# A nanobody against the helical face of FliS

The surface this nanobody covers on FliS, a bacterial flagellar secretion chaperone, is mostly helical: a hydrophobic patch bordered by charged side chains, with a short strand alongside. All structures and binding effects here are computational predictions, and none comes from an experiment.

Target sequence: MNSAMEYRRVEINTSDKVRIVSLLYDGAISFMRMALQGIEDGDIVSKGLYIGKATSIVGELSSSLDMETGGEISPNLKRLYDFILDRLFHANMRNDRDAMDVAIKVLDVLRDAWKDIEKNQHCRPAVEGRPLGMGVRV

Starting nanobody: QVQLQESGGGLVQAGGSLRLSCAASGYTFSDYIFGWYRQAPGKEREFVAAINWVGNTNYADSVKGRFTISRDNAKNTVYLQMNSLKPEDTAVYYCAAYRSILLSSAYWGQGTQVTVSS

Co-folded model of the target and the binder:
Amino acid sequence: MNSAMEYRRVEINTSDKVRIVSLLYDGAISFMRMALQGIEDGDIVSKGLYIGKATSIVGELSSSLDMETGGEISPNLKRLYDFILDRLFHANMRNDRDAMDVAIKVLDVLRDAWKDIEKNQHCRPAVEGRPLGMGVRV
Amino acid sequence: QVQLQESGGGLVQAGGSLRLSCAASGYTFSDYIFGWYRQAPGKEREFVAAINWVGNTNYADSVKGRFTISRDNAKNTVYLQMNSLKPEDTAVYYCAAYRSILLSSAYWGQGTQVTVSS
């Protein structure tokens, strides 16, 4: 390993992680909308590309859940992410606009909840090791 | 791995403008979310701005309306346009890169000094 590069890896604090997660939600919703446009236009290549990108983001969010320290929030959030992934799969396989619309609506609700957590972090001191809202480990 | 090099820092009078650049090399630039952080002497590093793959942005309240983050995937470069600079903006500014998979840590540059004189 290059030691100079290893010294440049620095853990980000809890409030900054919340802001990055918020950008993940924004990106996933944007990709889902681009895929929906692909379905509407009959553009199979564009649809597949953007559903793939959205699926990757939601999968990363799901895999980052701390099931041991997240209490009841982590299992519930895992179920919501699994639901979104299922809707994305059906939207891709069947060009199902309704499945995509539902996936977008559910993720949009989660994004709003996450933005509320972000605002609360502004009003409280950041504490390293504190679980993020919605069961995401910090 | 990604390597980041900031440039464009310097001395500027209050009310002035400055544009920071962050050149990225090593990995596919388009796979990363990028951010700018700053650290003043004796203070903790603080978030300034971040930008995702599709151009969505997030700003610290202290810089909203004055700073603009942008990215140019063709040039593998992230920018921070800083307008209406204040003495409290004086800090070392760091570029950071986040993989979509790795949310727990970031790669950082060496930093560039910005000094705003009154």
């Amino acid at each position: 390993m290059n030691s100079a590069m290893e010294y440049r890896r620095v853990e980000i604090n809890t409030s900054d992680k919340v802001r990055i997660v918020s950008l993940l939600y924004d990106g996933a919703i944007s990709f889902m909308r681009m895929a929906l446009q692909g379905i509407e236009d009959g553009d199979i290549v564009s649809k597949g590309l953007y559903i793939g990108k959205a699926t990757s983001i939601v999968g990363e969010l799901s895999s980052s859940l701390d099931m041991e320290t997240g209490g009841e929030i982590s299992p519930n959030l895992k179920r919501l992410y699994d639901f979104i992934l299922d809707r994305l799969f059906h939207a891709n396989m069947r060009n199902d606009r309704d499945a995509m619309d539902v996936a977008i609506k559910v993720l949009d609700v989660l994004r709003d909840a996450w933005k509320d957590i972000e605002k609360n972090q502004h009003c409280r001191p950041a504490v390293e090791g504190r679980p993020l809202g919605m069961g995401v480990r910090v | 791995q990604v390597q980041l090099q900031e440039s464009g820092g310097g001395l500027v009078q209050a009310g002035g403008s400055l544009r920071l650049s962050c050149a990225a090399s090593g990995y596919t630039f388009s796979d990363y979310i990028f951010g700018w952080y700053r650290q003043a002497p004796g203070k903790e590093r603080e978030f300034v701005a971040a930008i995702n793959w599709v151009g969505n942005t997030n700003y610290a309240d202290s810089v909203k309306g004055r700073f603009t983050i942008s990215r140019d995937n063709a040039k593998n470069t992230v920018y921070l346009q800083m307008n209406s600079l204040k003495p409290e903006d004086t800090a070392v500014y760091y570029c950071a890169a986040y993989r979509s998979i790795l949310l727990s840590s970031a790669y950082w540059g060496q930093g560039t000094q910005v000094t705003v004189s009154s």

Numbering runs sequentially along each chain, without an antibody scheme. Each candidate is built from and compared with the best design so far, called the reference.

## The binding loops and the helical face

What happens with A50S, Y98H and L102Q? The binder's Tyr98 rests against FliS Ile12 and Ile20, while its Ala50 and Leu102 only graze the target.

Result: The candidate underperforms in silico. His98 keeps the same partners and the other two remain marginal, so added polarity near hydrophobic surface may be the cost.

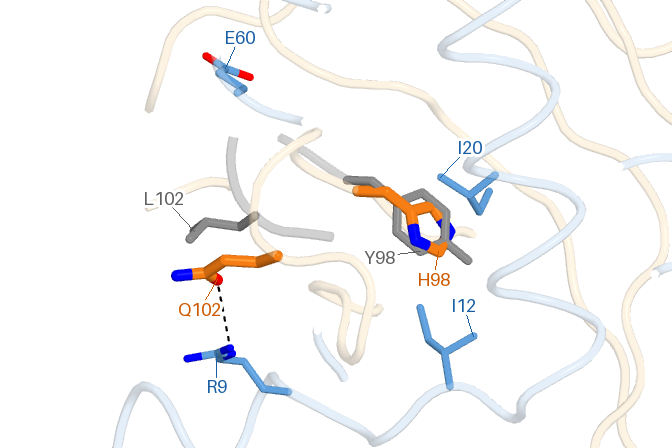
Y98H and L102Q near FliS Arg9, Ile12, Ile20 and Glu60, with old side chains gray, new ones orange and target residues blue. Each close-up shows one of several predicted models, with close polar atoms joined by dashes; some don't hold up in repeat predictions, and the text doesn't count them.

How do V54N and L103I fare? In CDR2, Val54 touches FliS Ser30, Phe31 and Met34; in CDR3, Leu103 skims the helices.

Result: The predicted effect is negative. The nanobody shifts, with Ile103 reaching target Ile12. Asn54 keeps only target Ser30, perhaps because an amide suits the hydrophobic neighbors poorly.

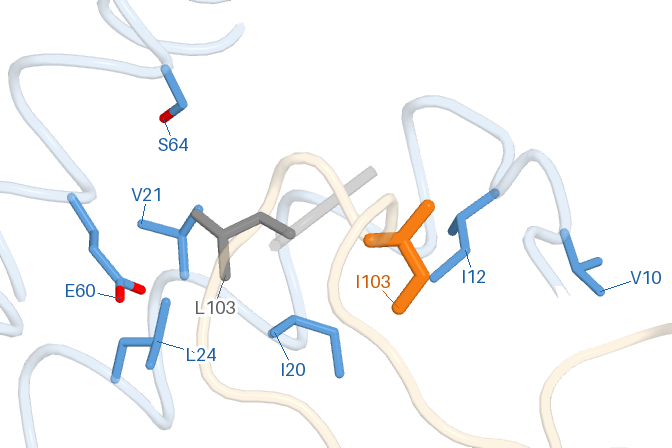
L103I among FliS Ile12, Ile20, Val21 and Leu24.

What about W53M with S100V? Trp53 lies against FliS Leu24, Gly27, Phe31 and Ile57, and Ser100 just reaches target Glu60.

Result: The pair comes out ahead in the prediction and becomes the reference. Met53 retains FliS Phe31 and Ile57, while Val100 meets FliS Leu24, Ile57, Glu60 and Leu61. Binder Arg99 gains a salt bridge to that glutamate. Valine plausibly fills hydrophobic space that serine leaves open, though neither change is tested alone.

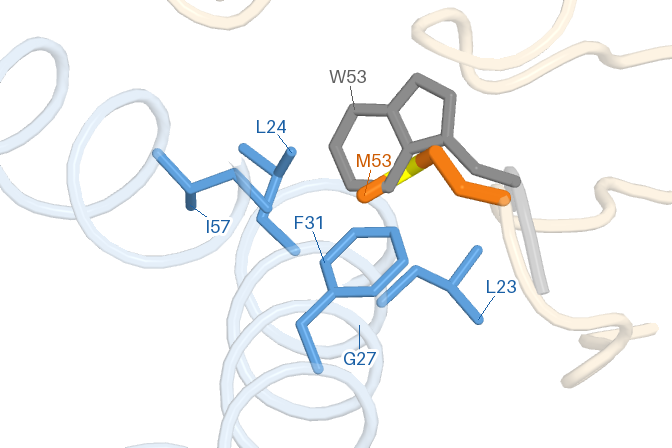
W53M beside FliS Leu24, Gly27, Phe31 and Ile57.

Where do N56S, Y98F and R99P lead? Asn56 touches FliS Asp26, Tyr98 covers FliS Ile12 and Ile20, and Arg99 makes that salt bridge.

Result: The trio is predicted to improve binding and is carried forward. Phe98 keeps both isoleucines, Ser56 makes only faint contact, and Pro99 has no stable partner. The contacts do not explain the gain, although proline might stiffen CDR3.

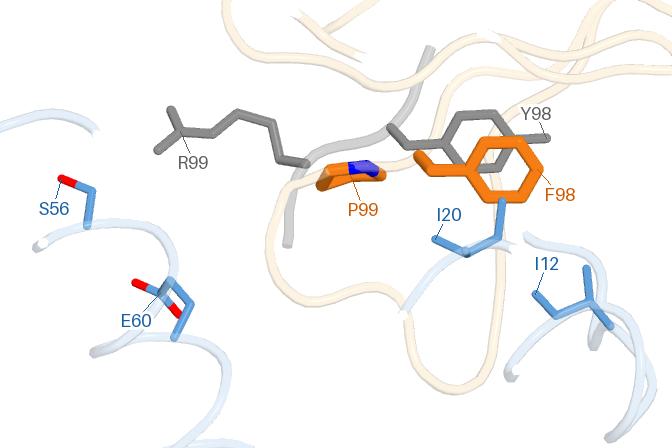
Y98F and R99P with FliS Ile12, Ile20, Ser56 and Glu60.

Do L102G and L103I matter? Leu102 has no consistent partner, and Leu103 brushes FliS Lys17, Val21, Ser64 and Glu68.

Result: The prediction is essentially unchanged, so the reference stays. Both positions remain loosely engaged at most, which may explain the tolerance.

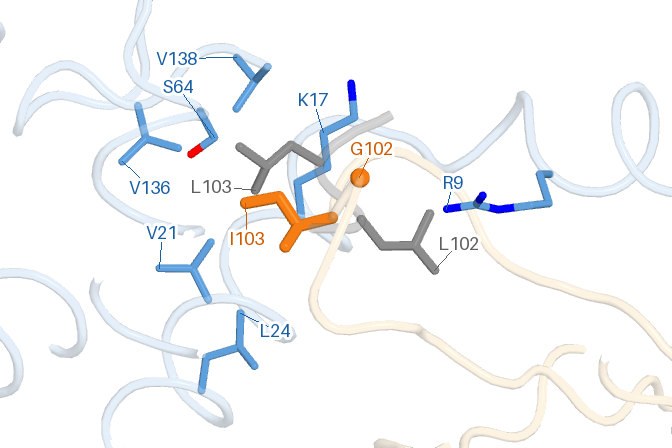
L103I and L102G near FliS Lys17, Val21, Leu24 and Ser64.

## The central helix and the neighboring strand

What follows from I33L, V54Y, N58R and I101L? Ile33 sits on FliS Ile20, Leu23 and Leu24, and Asn58 hydrogen-bonds to FliS Arg19 and Glu118. Val54 touches target Ser30 and Phe31, and Ile101 target Glu60.

Result: This candidate comes out far behind in the prediction. Leu33 keeps its partners, but Tyr54 disengages and Leu101 loosens. Arg58 forms salt bridges with FliS Asp26 and Glu118, yet approaches the target's positive Lys115. That repulsion and the lost hydrogen bonds to target Arg19 may contribute.

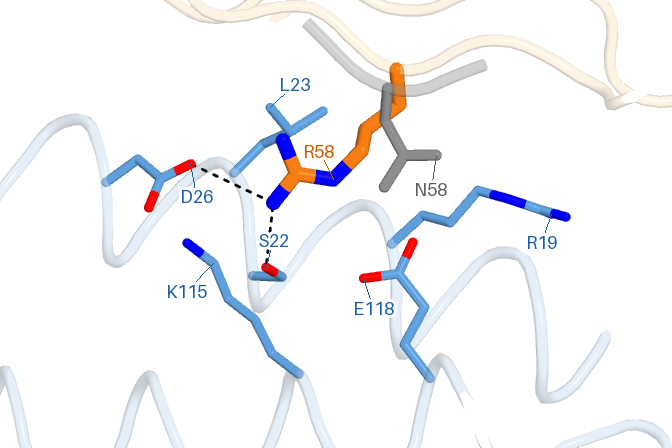
N58R among FliS Arg19, Asp26, Lys115 and Glu118.

What do I101D and S105F do? Ile101 leans on FliS Glu60, and Ser105 hydrogen-bonds to FliS Arg9.

Result: The predicted effect is neutral, and neither is kept. Phe105 lies against the arginine, possibly offsetting weaker contacts at binder positions 53, 58 and 101.

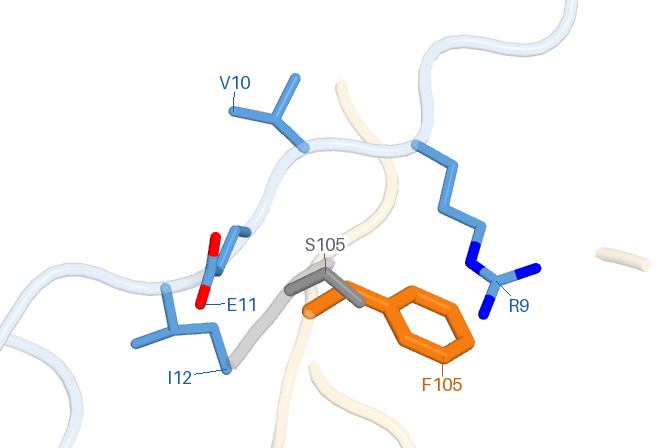
S105F beside FliS Arg9, Val10, Glu11 and Ile12.

How does the complex respond to I33V, S104P, A106Y and Y107R? Ile33 covers the central helix. Ser104 and Ala106 form backbone hydrogen bonds with FliS Ile12 and Val10, and Tyr107 touches FliS Arg9.

Result: The set is predicted to destabilize the complex. The pose moves, both backbone bonds disappear, and Val33 loses target Ile20. Proline lacks an amide hydrogen, so disrupted strand pairing is a plausible cause.

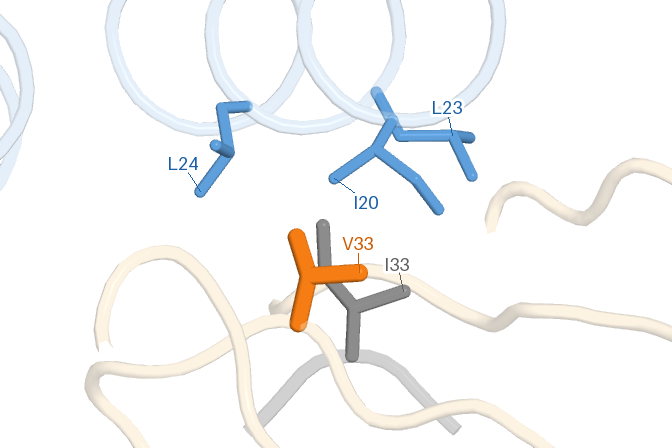
I33V facing FliS Ile20, Leu23 and Leu24.

And I33F, I101Y and A106E? The old residues contact the target's central helix, Glu60 and Val10 backbone, respectively.

Result: The predicted effect is strongly negative. No reliable binding arrangement emerges, leaving no contacts to interpret. Crowding by Phe33 is one guess.

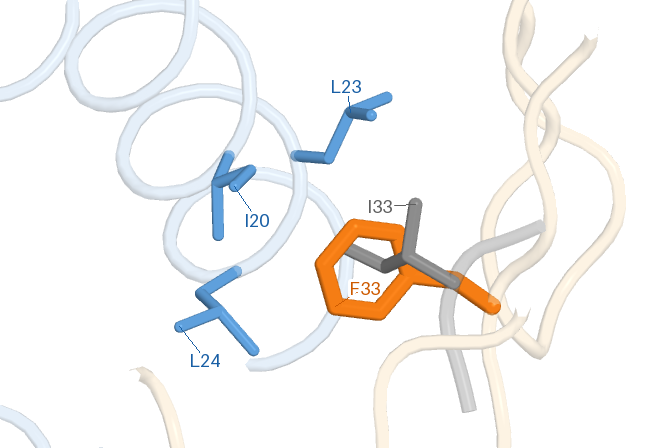
I33F with FliS Ile20, Leu23 and Leu24.

## The hydrophobic patch and its polar border

What comes of Y32M, F34M, I101E and L103I? Binder Tyr32 and Phe34 have no lasting target contact, Ile101 touches FliS Glu60, and Leu103 only skims the surface.

Result: The candidate outperforms the reference in silico and replaces it. Ile103 settles against FliS Leu24, Glu60 and Leu61, Ser104 gains target Lys17, and Glu101 hardly engages. Better hydrophobic packing may be responsible, though the methionines, still without target partners, could act indirectly.

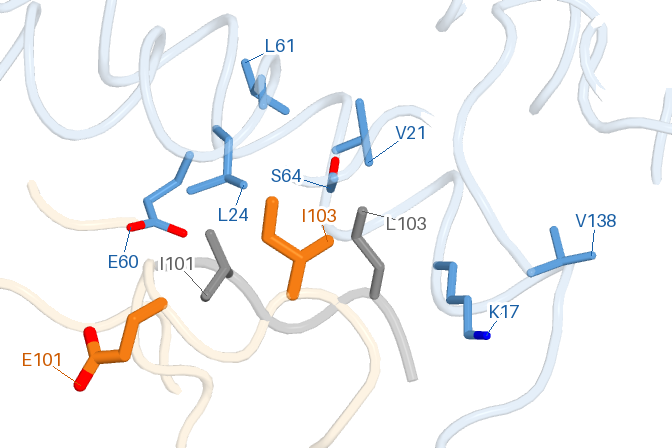
L103I and I101E near FliS Lys17, Leu24, Glu60 and Leu61.

How do M53W, S56V and E101I compare? Met53 contacts FliS Phe31 and Ile57, while binder Ser56 and Glu101 make glancing contacts.

Result: They are predicted to impair binding. Trp53 adds FliS Leu24 and a hydrogen bond to the target's Gly27 backbone, and Val56 meets FliS Leu23 and Asp26. However, binder Asn52 and Val54 each lose packing, suggesting that extra bulk displaces neighbors.

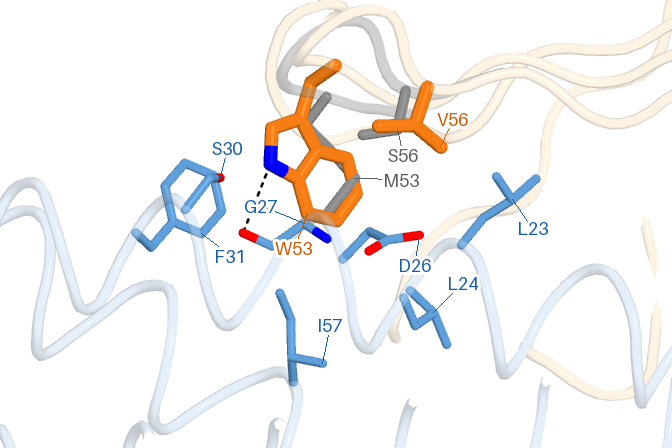
M53W and S56V with FliS Leu23, Asp26, Gly27 and Phe31.

What is the effect of N58T and F98R? Asn58 bonds to FliS Arg19 and Glu118, and Phe98 covers FliS Ile12 and Ile20.

Result: The pair underperforms in silico. Arg98 gains a salt bridge to target Asp16 but loses target Ile12. The hydrogen bonds from binder positions 58 and 59 vanish, and the new bridge apparently cannot compensate.

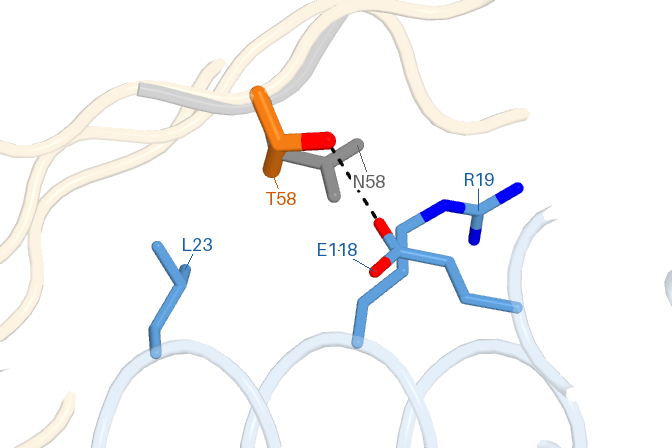
N58T beside FliS Arg19, Leu23 and Glu118.

What about T57I, I103V, S104Y and Y107A? Thr57 grazes FliS Leu23, Ile103 sits in the hydrophobic patch, Ser104 pairs with FliS Ile12, and Tyr107 touches FliS Arg9.

Result: The candidate draws level in the prediction and is not adopted. Val103 keeps only target Glu60, and strand contacts are lost. Tyr104 lies against FliS Lys17 and Val21, perhaps balancing those losses.

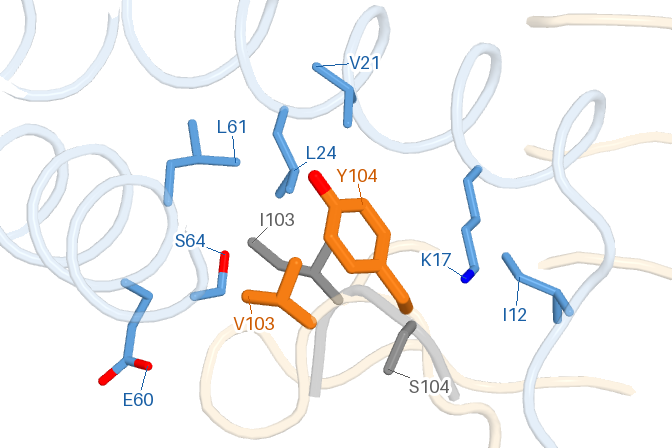
S104Y and I103V near FliS Ile12, Lys17, Val21 and Glu60.

Where do M53Y and L102Y land? Met53 touches FliS Phe31 and Ile57, and Leu102 brushes FliS Arg9.

Result: They come out behind in the prediction. Tyr53 adds target Leu24 and Gly27, and Tyr102 engages the arginine more fully, so contacts alone do not explain the decline.

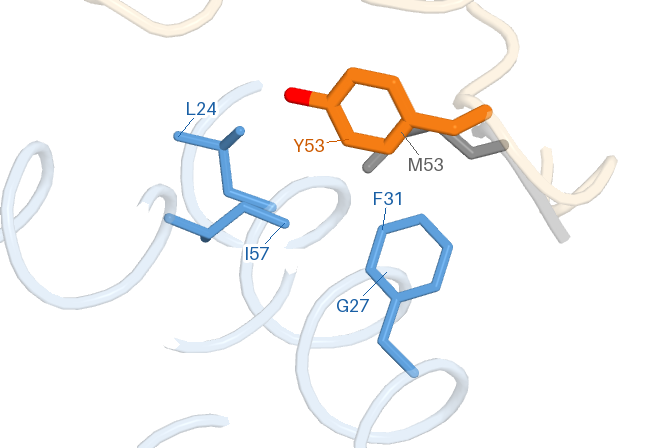
M53Y among FliS Leu24, Gly27, Phe31 and Ile57.

## The helices beneath CDR1, CDR2 and CDR3

What happens with I33A, S56T, Y59L and L102A? Ile33 spans FliS Ile20, Leu23 and Leu24, and Tyr59's backbone bonds to FliS Arg19. Binder Ser56 and Leu102 are peripheral.

Result: The changes are predicted to impair binding severely. Ala33 scarcely reaches the helix, and backbone bonds from binder positions 59 and 104 disappear. Although Thr56 gains contact, a gap at the interface center probably contributes to the loss.

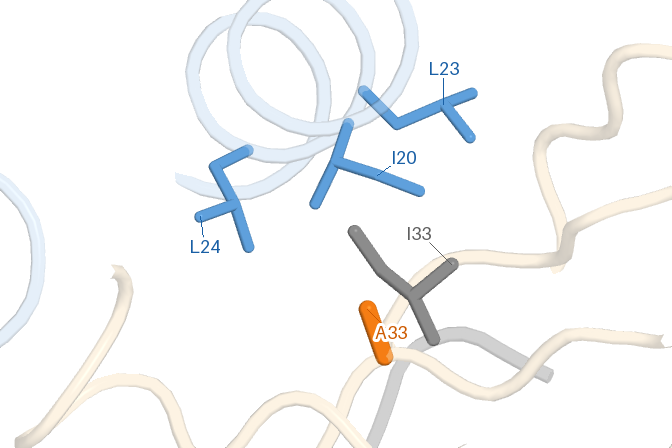
I33A opposite FliS Ile20, Leu23 and Leu24.

How do V54F, F98Y and I103L perform? On FliS, the old residues touch Ser30 and Phe31; Ile12 and Ile20; and Leu24, Glu60 and Leu61, respectively.

Result: The predicted effect is negative. All those partners remain, with Phe54 adding target Gly27 and Met34 and Leu103 adding target Ser64. Ser104 loses target Lys17, but the contacts offer no clear explanation.

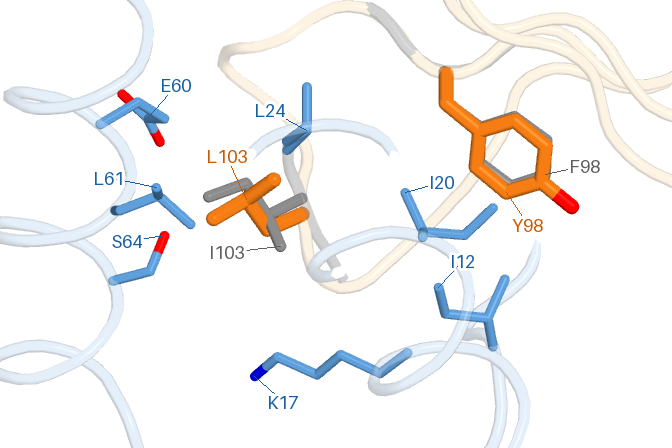
I103L and F98Y with FliS Ile12, Ile20, Leu24 and Leu61.

What do D31V and N52Y bring? Asp31 forms a salt bridge with FliS Lys53, and Asn52 hydrogen-bonds to the backbone of FliS Leu23.

Result: The candidate underperforms badly in silico, with no trustworthy placement on the target. Valine cannot make the salt bridge, and tyrosine may be too large so close to the helix; either could matter.

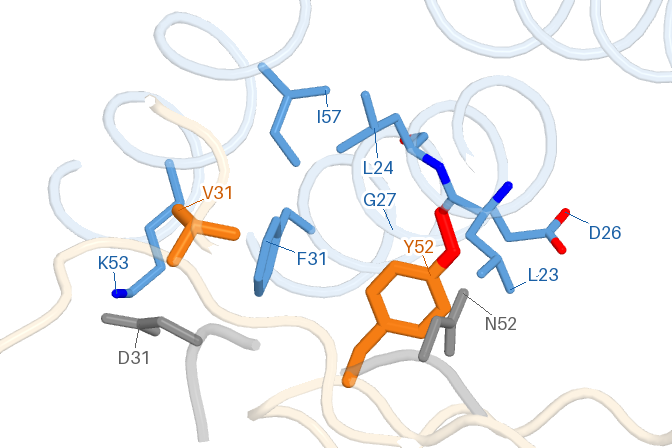
N52Y and D31V near FliS Leu23, Gly27 and Lys53.

What follows from F98L, V100Y, I103Y and Y107Q? Phe98 covers FliS Ile12 and Ile20, binder Val100 and Ile103 share the patch around FliS Glu60, and Tyr107 touches FliS Arg9.

Result: The set is predicted to destabilize the complex. The nanobody repositions, Tyr103 moves to target Ser64 and Glu68, and binder positions 98 and 104 lose target Ile12. The tyrosines may be too bulky for the patch.

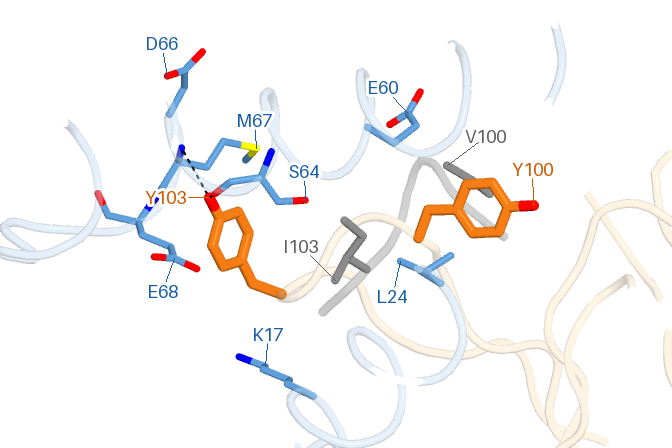
I103Y and V100Y near FliS Leu24, Glu60, Ser64 and Glu68, with the old binder overlaid on the new pose.

## The whole interface

The best design carries Y32M, F34M, W53M, N56S, Y98F, R99P, S100V, I101E and L103I. It comes out far ahead of the start in the prediction, with a confidently modelled interface.

Final sequence: QVQLQESGGGLVQAGGSLRLSCAASGYTFSDMIMGWYRQAPGKEREFVAAINMVGSTNYADSVKGRFTISRDNAKNTVYLQMNSLKPEDTAVYYCAAFPVELISSAYWGQGTQVTVSS

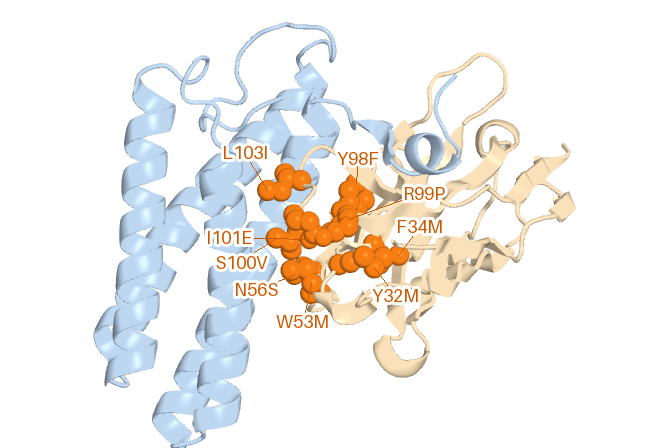
The final complex, with FliS pale blue, the binder pale orange and side chains that differ from the start as orange spheres.

Because changes come in groups, preferences at single positions are inferences. Over the target's hydrophobic patch, the predictions favor moderately sized nonpolar binder residues: Ile33, Met53, Val54, Val100 and Ile103, with aromatic Phe98 covering FliS Ile12 and Ile20.

Around that core, they favor short polar side chains: Asp31 facing FliS Lys53, Asn52 at the FliS Leu23 backbone, and Asn58 between FliS Arg19 and Glu118. The backbones of binder residues 104, 106 and 108 pair with the target's strand and adjoining loop.

The predictions argue against shrinking binder position 33, placing aromatic rings at 33, 52, 53, 54, 100 or 103, or putting proline at 104. They also discourage trading the hydrogen bonds to FliS Arg19 for new salt bridges.